# Side-chain swaps in a nanobody against an SH3b domain-containing protein

The starting design is a 125-residue nanobody that sits against strands and loops of an SH3b domain-containing protein from Paracoccaceae.

Target sequence: MFRNLLIAATLTLLPAAASASEAWTTGGVNFRSGPSTHYAVITTLPRCAVIDTHEWQDGWVRASWQGRYGWLSGRYVSDSNAHCNAGYRPAASGGHSGYSRGY

Starting binder sequence: EVQLVESGGGVVQPGGSLRLSCAASGFAFEDGLMSWVRQAPGKGPEWVSSIAGGGDFKLYADSVKGRFTISRDNSKNTLYLQMNSLRPEDTALYYCARDVFPSGGGPFRVGRGHSSQGTLVTVSS

Predicted structure:
Amino acid sequence: MFRNLLIAATLTLLPAAASASEAWTTGGVNFRSGPSTHYAVITTLPRCAVIDTHEWQDGWVRASWQGRYGWLSGRYVSDSNAHCNAGYRPAASGGHSGYSRGY
Amino acid sequence: EVQLVESGGGVVQPGGSLRLSCAASGFAFEDGLMSWVRQAPGKGPEWVSSIAGGGDFKLYADSVKGRFTISRDNSKNTLYLQMNSLRPEDTALYYCARDVFPSGGGPFRVGRGHSSQGTLVTVSS
């Protein structure tokens, strides 16, 4: 018996305990008016910019930075500031870094 | 078409470990937030964990923090869940999904046009 699995969302009684989270950019990344590369670039955040994340859509996160709201690609968002320390050495798998290339 | 295929489930004793895999195709895997969701017998779906496209932003349900680790390998279009210190309440059918988001009260998004069978995890003595 085959059923389409609805990962439905109708969890009306489960509070999502995910708080808005402080996060850090992993490279220069465009801060856009919406959740895709089709939206206008408001500005470009530097590497290690501090943001508060609020919601996610289509792999993009709506965040606040310095009192302004915008969207950035989740490719360039970290939940840790370890890469922002003066002595930081990139891990071999992550040594790529932070170039947004139109994101 | 989008396809997500889970594997790695099985029967383990309490305190054991399993590693789940999710092979993805039909979309740009590296751009998307990916999630694990589980459904225990007789219960509704429960969000477990999410990971952003870069692999550097991870979220966990409180019930699994410190025991489960989500990861992804974008070169292989594969999502993983390492489950340690398993408990009987972790018994569930586990699914991977695109764009499921635990937004503090908002509904989860359900991926269109794909279905999956999940992979069953049973934790019992």
């Amino acid at each position: 018996m085959f059923r389409n699995l609805l990962i439905a969302a109708t969890l009306t009684l489960l509070p999502a305990a995910a708080s808005a989270s402080e996060a850090w950019t992993t490279g220069g990344v465009n801060f856009r008016s919406g959740p895709s590369t089709h939206y206008a670039v408001i500005t470009t955040l530097p590497r290690c910019a501090v943001i508060d994340t609020h919601e996610w859509q289509d792999g993009w996160v709506r965040a606040s930075w310095q009192g302004r709201y915008g969207w950035l690609s989740g490719r360039y968002v970290s939940d840790s500031n370890a890469h922002c320390n003066a002595g930081y050495r990139p891990a071999a798998s992550g040594g790529h870094s932070g170039y947004s290339r139109g994101y | 078409e989008v396809q997500l295929v889970e594997s790695g489930g099985g029967v383990v004793q309490p305190g054991g470990s399993l590693r789940l895999s999710c092979a993805a195709s039909g979309f740009a895997f590296e751009d998307g937030l990916m999630s694990w969701v589980r459904q225990a017998p007789g219960k509704g779906p429960e969000w477990v964990s999410s990971i952003a496209g870069g692999g550097d932003f991870k979220l966990y349900a409180d019930s699994v923090k410190g025991r489960f680790t989500i990861s992804r390998d974008n070169s292989k279009n594969t999502l993983y869940l390492q489950m340690n210190s398993l408990r009987p309440e972790d018994t569930a059918l586990y699914y991977c999904a695109r764009d499921v988001f635990p937004s503090g009260g908002g509904p989860f998004r359900v991926g269109r046009g794909h279905s999956s069978q999940g992979t069953l995890v049973t934790v019992s003595s």

Binder F57 lies against target A23, T53, W56, V77 and D79. Binder L33 and A52 also lean on target W56, while binder D56 and K58 make backbone hydrogen bonds with target D79. Binder D31 forms a salt bridge with target R75 and a hydrogen bond with target Y103, and binder R109 pairs with target D58.

Residues are numbered sequentially along each chain, without an antibody scheme. All structures and outcomes here are computed predictions about the interface, not measurements.

## A28D + P107R

Neither binder A28 nor P107 has a steady contact with the target. The variant is predicted to engage the target more strongly than the starting design does.

The pose shifts, and binder D28 forms a salt bridge with target R75, while binder R107 finds no lasting partner. Binder E30 now rests on target R75, and binder G54 hydrogen-bonds with target G74, backbone to backbone, though the bond to target Y103 is lost. Another acid beside the positive arginine plausibly helps, but neither swap is tested alone. Both carry forward.

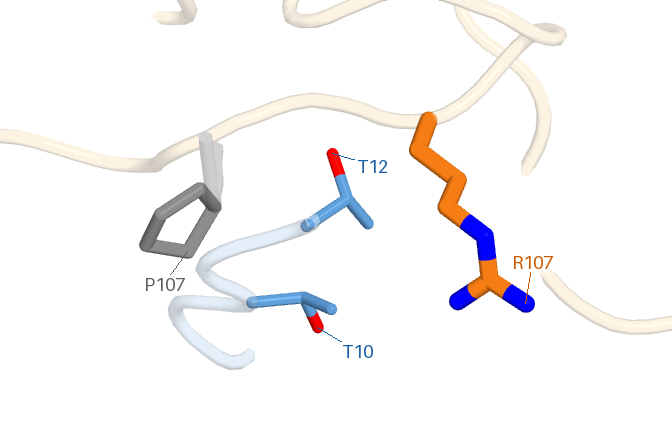
P107R near target T10 and T12, with the old binder laid onto the new pose, the old side chain gray, the new one orange and target residues blue. Here and below, any dashes link polar atoms that lie close in one sampled model; a bond that most other predictions lack is treated as absent in the text.

## E30D + G111S

Binder E30 lies against target R75 and forms a salt bridge with it; binder G111 has no steady partner. The computed verdict is strongly detrimental relative to the best design so far.

Binder D30 only grazes target R75, the pose moves, and the backbone bond from binder G54 to target G74 disappears. Aspartate keeps the charge but is one methylene shorter, so reach may be the problem.

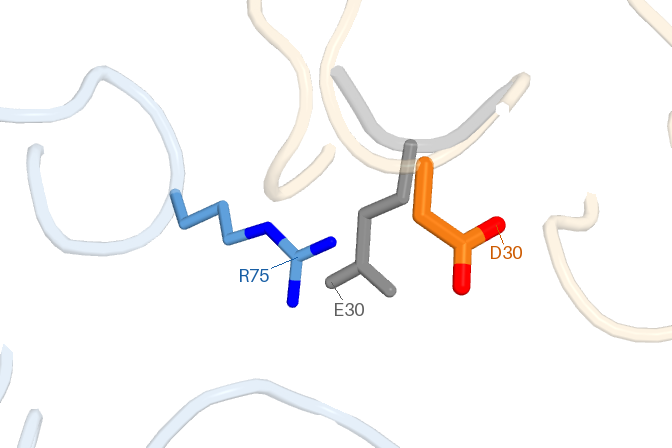
E30D beside target R75, with the old binder laid onto the new pose.

## F57Y + V110I

Binder F57 nestles among target A23, T53, W56, V77 and D79, while binder V110 brushes target I7. The predicted binding verdict is very unfavorable next to the best design so far.

The variant cannot be placed reliably, so its contacts are unknown. Tyrosine adds a polar hydroxyl, which may be awkward in a snug, partly nonpolar site.

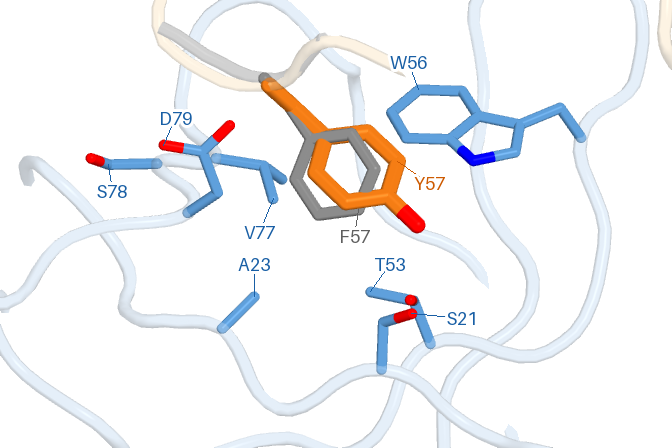
F57Y laid onto the earlier pose, among target A23, T53, W56 and V77.

## G54L + R109N

Binder G54 shares a backbone bond with target G74, and binder R109 by now only skims target W56 and Q57. In the model, this pair is a large regression from the best design so far.

No dependable pose emerges. Glycine permits close approach and backbone angles that other residues resist, so leucine may disturb the backbone pairing. Losing the arginine's charge could also matter.

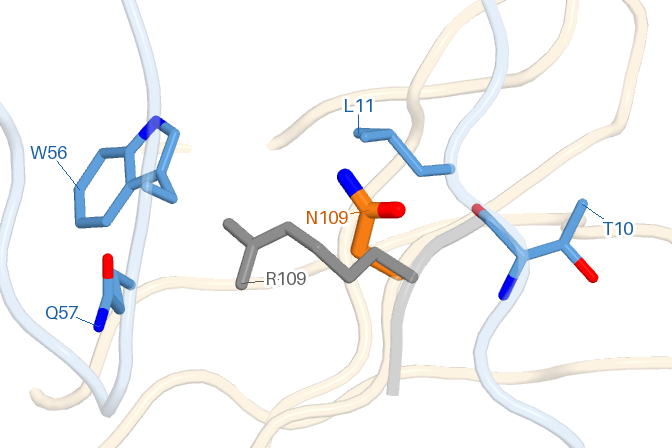
R109N laid onto the earlier pose, near target W56 and Q57.

## G54F + R107G + V110N

Binder G54 bonds to the backbone of target G74, binder R107 has no steady contact, and binder V110 grazes target I7. The prediction is a probable severe impairment compared with the best design so far.

The binding position is uncertain. A second bulky replacement for binder G54 fits the idea that space is tight there, although two other swaps accompany it.

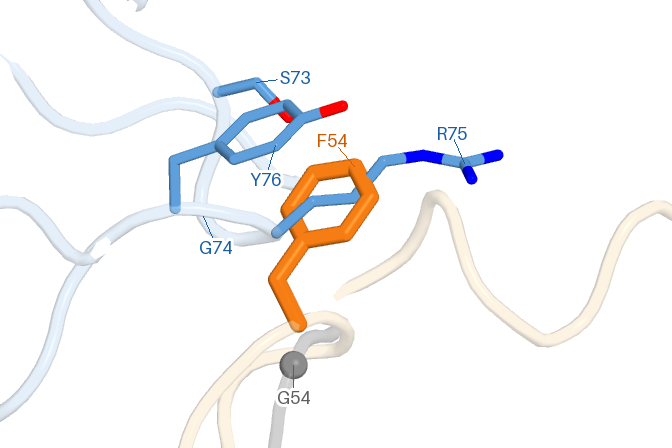
G54F laid onto the earlier pose, beside target G74 and R75.

## A52I + G54L

Binder A52 tucks against target W56 and G74, next to the backbone bond made by binder G54. Checked in silico, the variant looks like a major downgrade from the best design so far.

There is no trustworthy pose to inspect. Both swaps enlarge small residues facing target G74, so crowding is a reasonable guess.

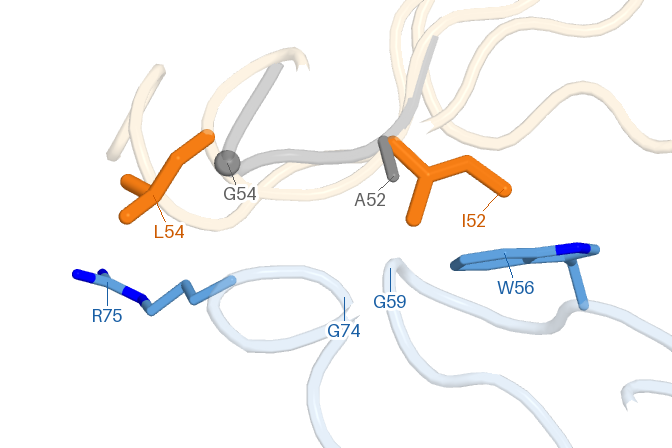
A52I + G54L laid onto the earlier pose, facing target W56 and G74.

## D56S + K58D + G104E

Binder D56 rests on target S78 and, like binder K58, makes a backbone bond with target D79. Binder G104 has no steady partner. The variant is predicted to engage far less strongly than the best design so far.

Its placement is unresolved. Backbone bonds can survive a side-chain swap, but turning lysine into aspartate near acidic target D79 may introduce repulsion.

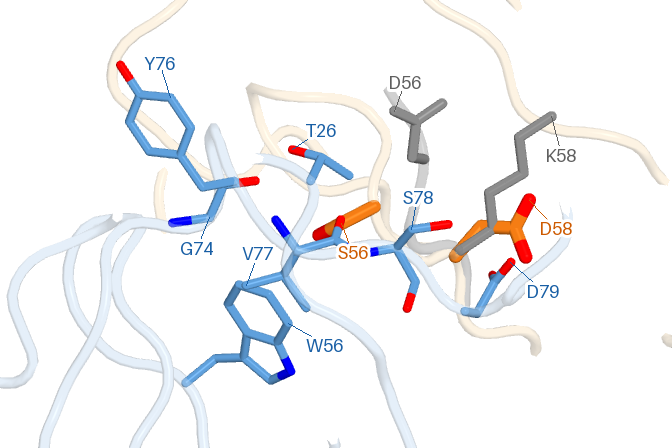
D56S + K58D laid onto the earlier pose, along target V77, S78 and D79.

## A52L + F57L + K58R

Binder A52 and F57 both touch target W56, and binder K58 bonds with target D79. Against the best design so far, the computed verdict is heavily detrimental.

The model settles on no clear arrangement. Leucine may be too large to replace alanine, yet a poor substitute for a flat aromatic ring. Arginine at least preserves the positive charge.

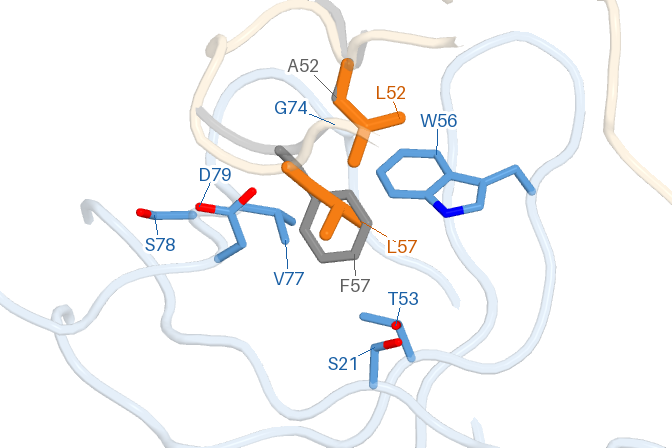
F57L + A52L laid onto the earlier pose, near target T53, W56 and G74.

## G32S + S103L

Binder G32 has no steady contact, and binder S103 just reaches target L14. The predicted binding verdict is favorable relative to the best design so far.

Binder S32 lightly touches target G59, while binder L103 has no lasting partner. These contacts do not explain the gain. Both swaps carry forward.

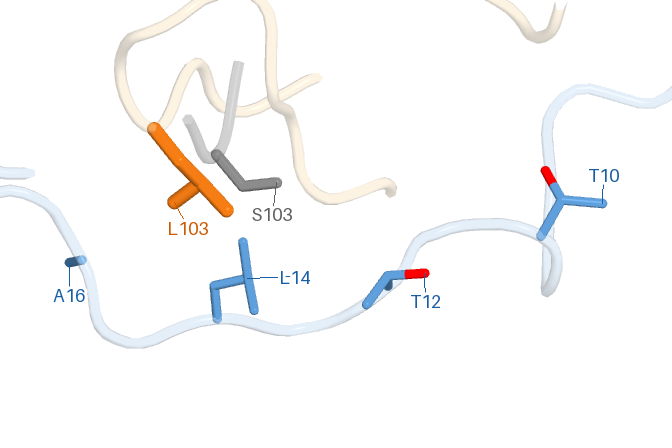
S103L near target T12, L14 and A16.

## A52G + D56G

Binder A52 sits against target W56 and G74; binder D56 lies on target S78 and makes backbone bonds with it and target D79. The modelled result is a steep regression from the best design so far.

No reliable pose is found. Two glycines remove packing surface and may loosen the loop, which suggests that being small is not enough here.

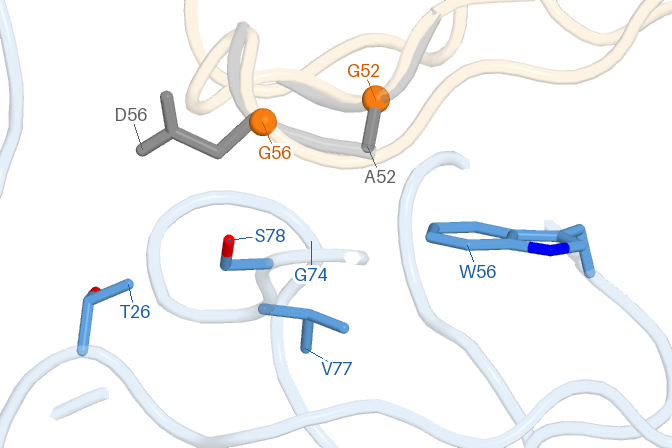
D56G + A52G laid onto the earlier pose, near target W56, G74 and S78.

## D28N + L103D

Binder D28 forms a salt bridge with target R75, while binder L103 touches nothing consistently. The prediction is a probable impairment relative to the best design so far.

Binder N28 loses the contact, and binder D103 only brushes target A16, A17 and A18. Asparagine resembles aspartate in shape but lacks its charge, so the missing salt bridge is a likely contributor.

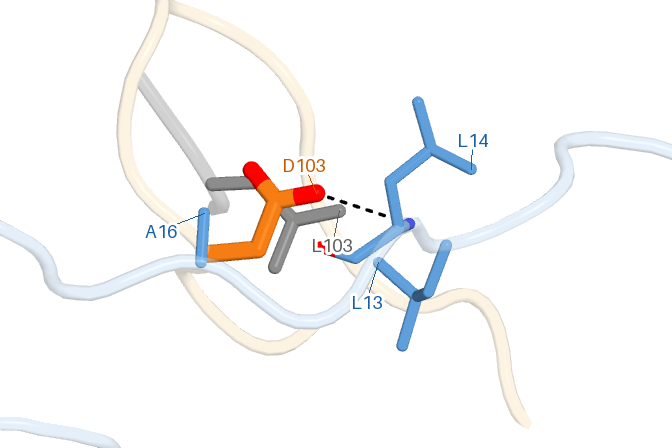
L103D near target L13, L14 and A16.

## F57L + L103I + G113L

Binder F57 occupies the patch around target W56 and V77, binder L103 has no steady partner, and binder G113 skims target I7. In silico, this looks like a substantial downgrade from the best design so far.

The new contacts cannot be read with confidence. Leucine keeps binder position 57 nonpolar, so this second setback with F57L hints that the ring's shape matters too.

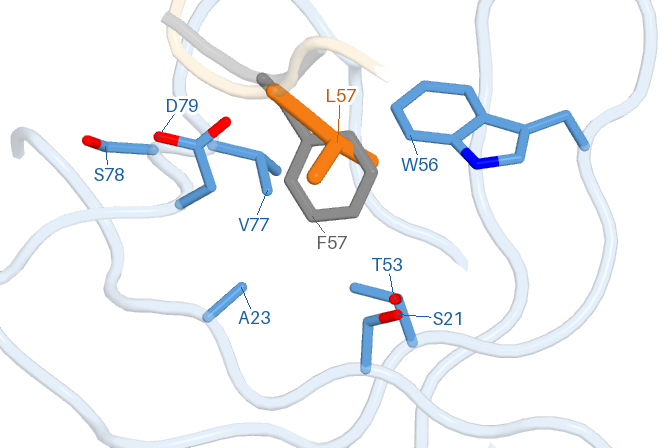
F57L laid onto the earlier pose, among target A23, T53, W56 and V77.

## F57Y + R112Q

Binder F57 presses on the patch that includes target A23 and T53; binder R112 grazes target I7. The variant is expected to engage much less strongly than the best design so far.

Its pose is uncertain. F57Y has now fared badly with two different companions, which casts suspicion on the hydroxyl without isolating it.

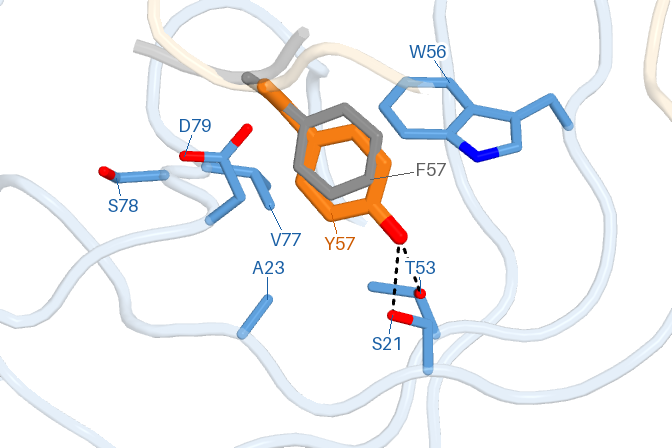
F57Y among target A23, T53, W56 and D79.

## F101V + F108L + G113A

Binder F101 lies against target W56 and Q57. Binder F108 brushes target L11 and T12, and binder G113 brushes target I7. The computed verdict is beneficial compared with the best design so far.

The pose shifts. Binder V101 only grazes target W56, and binder L108 and A113 have no steady contacts. Binder D99 now rests against target D58, despite their like charges, and hydrogen-bonds to the backbone of target G59. Trimming two rings may let this loop settle differently. All three swaps carry forward.

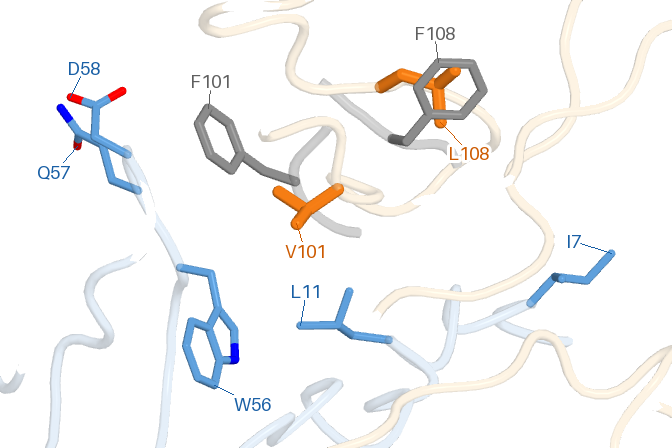
F101V + F108L near target L11, W56, Q57 and D58.

## F57Y + R109K

Binder F57 still contacts target A23, T53, W56, V77 and D79, while binder R109 skims target W56 and Q57. The predicted binding verdict is sharply unfavorable against the best design so far.

Binder Y57 keeps those neighbors and adds a hydrogen bond to target T53, and binder K109 bonds to the backbone of target W56. The contacts alone do not explain the loss. Stripping water from the hydroxyl may cost more than its new bond returns.

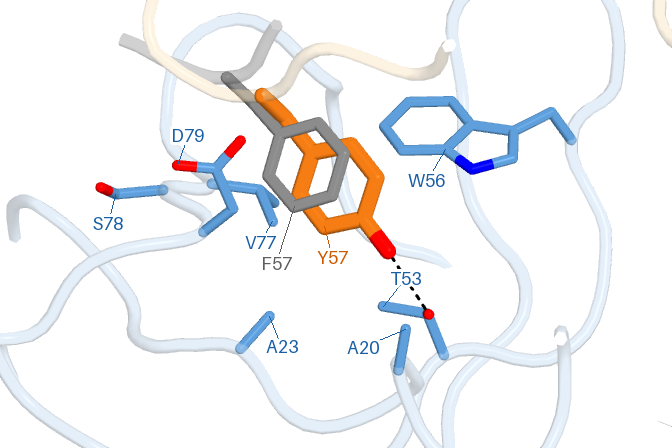
F57Y beside target A23, T53, W56 and V77.

## A52R + F57W

Binder A52 touches target W56 and G74, and binder F57 shares that tryptophan. The model shows a large regression from the best design so far.

No convincing placement results. Both replacements are bigger, and arginine brings charge into a close packing site, so overfilling is plausible.

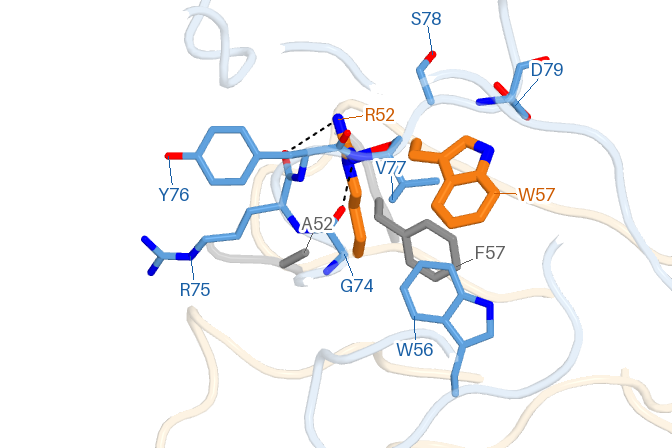
F57W + A52R near target W56, G74 and V77.

## F57P + K58D

Binder F57 covers the patch around target V77, and binder K58 makes a backbone bond to target D79. The prediction is a probable major impairment relative to the best design so far.

The pose is undetermined. Proline removes the aromatic ring and constrains the backbone, while aspartate may again be repelled by target D79.

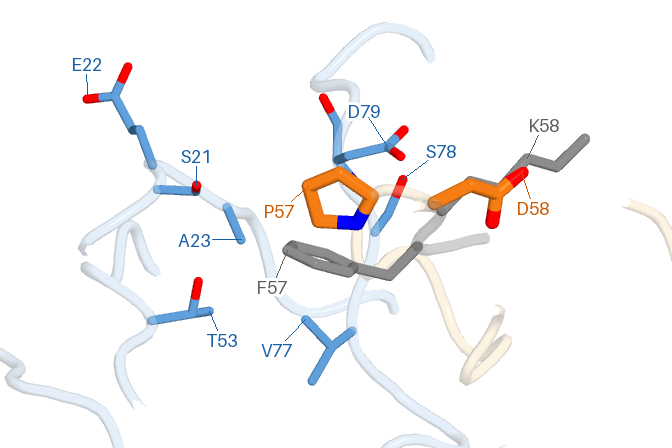
F57P + K58D laid onto the earlier pose, near target A23, T53, V77 and D79.

## G53A + D56L

Binder G53 lightly touches target G74 and R75; binder D56 rests on target S78 and pairs backbones with target D79. Checked in silico, the variant looks like a severe downgrade from the best design so far.

It cannot be positioned with confidence. The added methyl may distort the turn, or the loop may depend on aspartate, since variants with serine or glycine at binder position 56 also fare badly.

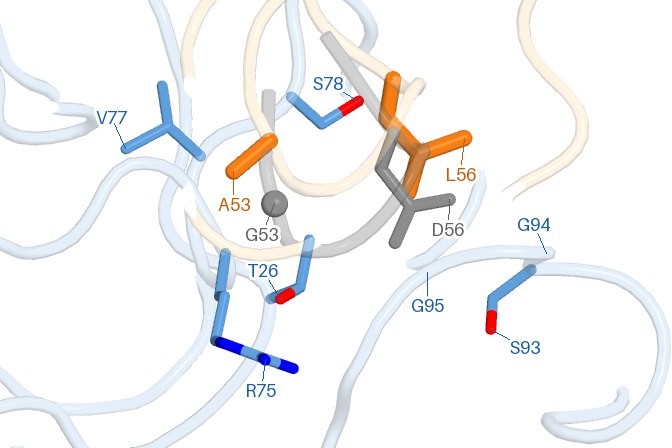
D56L + G53A near target T26, R75, V77 and S78.

## The best design overall

The best design carries A28D + G32S + F101V + S103L + P107R + F108L + G113A. It is predicted to bind far better than the start, and its interface is modelled with confidence.

Final binder sequence: EVQLVESGGGVVQPGGSLRLSCAASGFDFEDSLMSWVRQAPGKGPEWVSSIAGGGDFKLYADSVKGRFTISRDNSKNTLYLQMNSLRPEDTALYYCARDVVPLGGGRLRVGRAHSSQGTLVTVSS

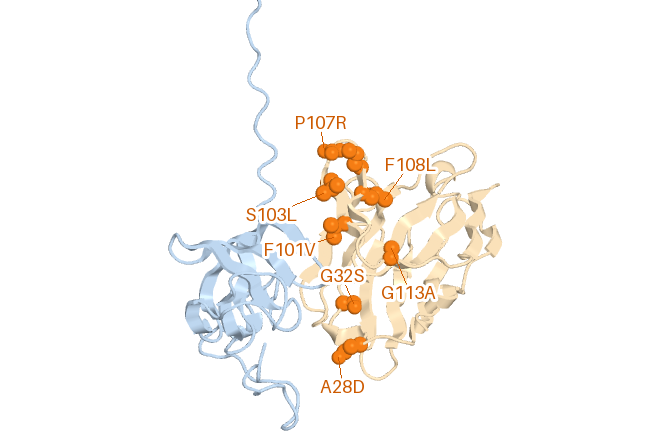
The whole final complex, with the target pale blue, the binder pale orange and side chains that differ from the start as orange spheres.

## What this target wants from a binder

The predictions favor phenylalanine at binder position 57, against target A23, T53, W56, V77 and D79, with binder L33 and a compact A52 also meeting target W56. They favor glycine at binder positions 53 and 54 near target G74, and binder D56 and K58 making backbone bonds with target D79.

Around target R75, they favor acids with enough reach. In the final model, binder D28 and D31 form salt bridges with it and binder E30 lies against it; D31 also bonds to target Y103. Binder D99 and R112 rest on target D58, and D99 bonds to target G59. Aromatic rings at binder positions 101 and 108 appear dispensable.

The predictions disfavor variants that replace binder F57, even with tyrosine, add bulk at binder positions 52 to 54, strip binder A52 and D56 to glycine, put an acid at binder position 58, or shorten or neutralize the acids facing target R75. Because every variant combines swaps, these preferences are inferences, best supported where the same position recurs with different companions.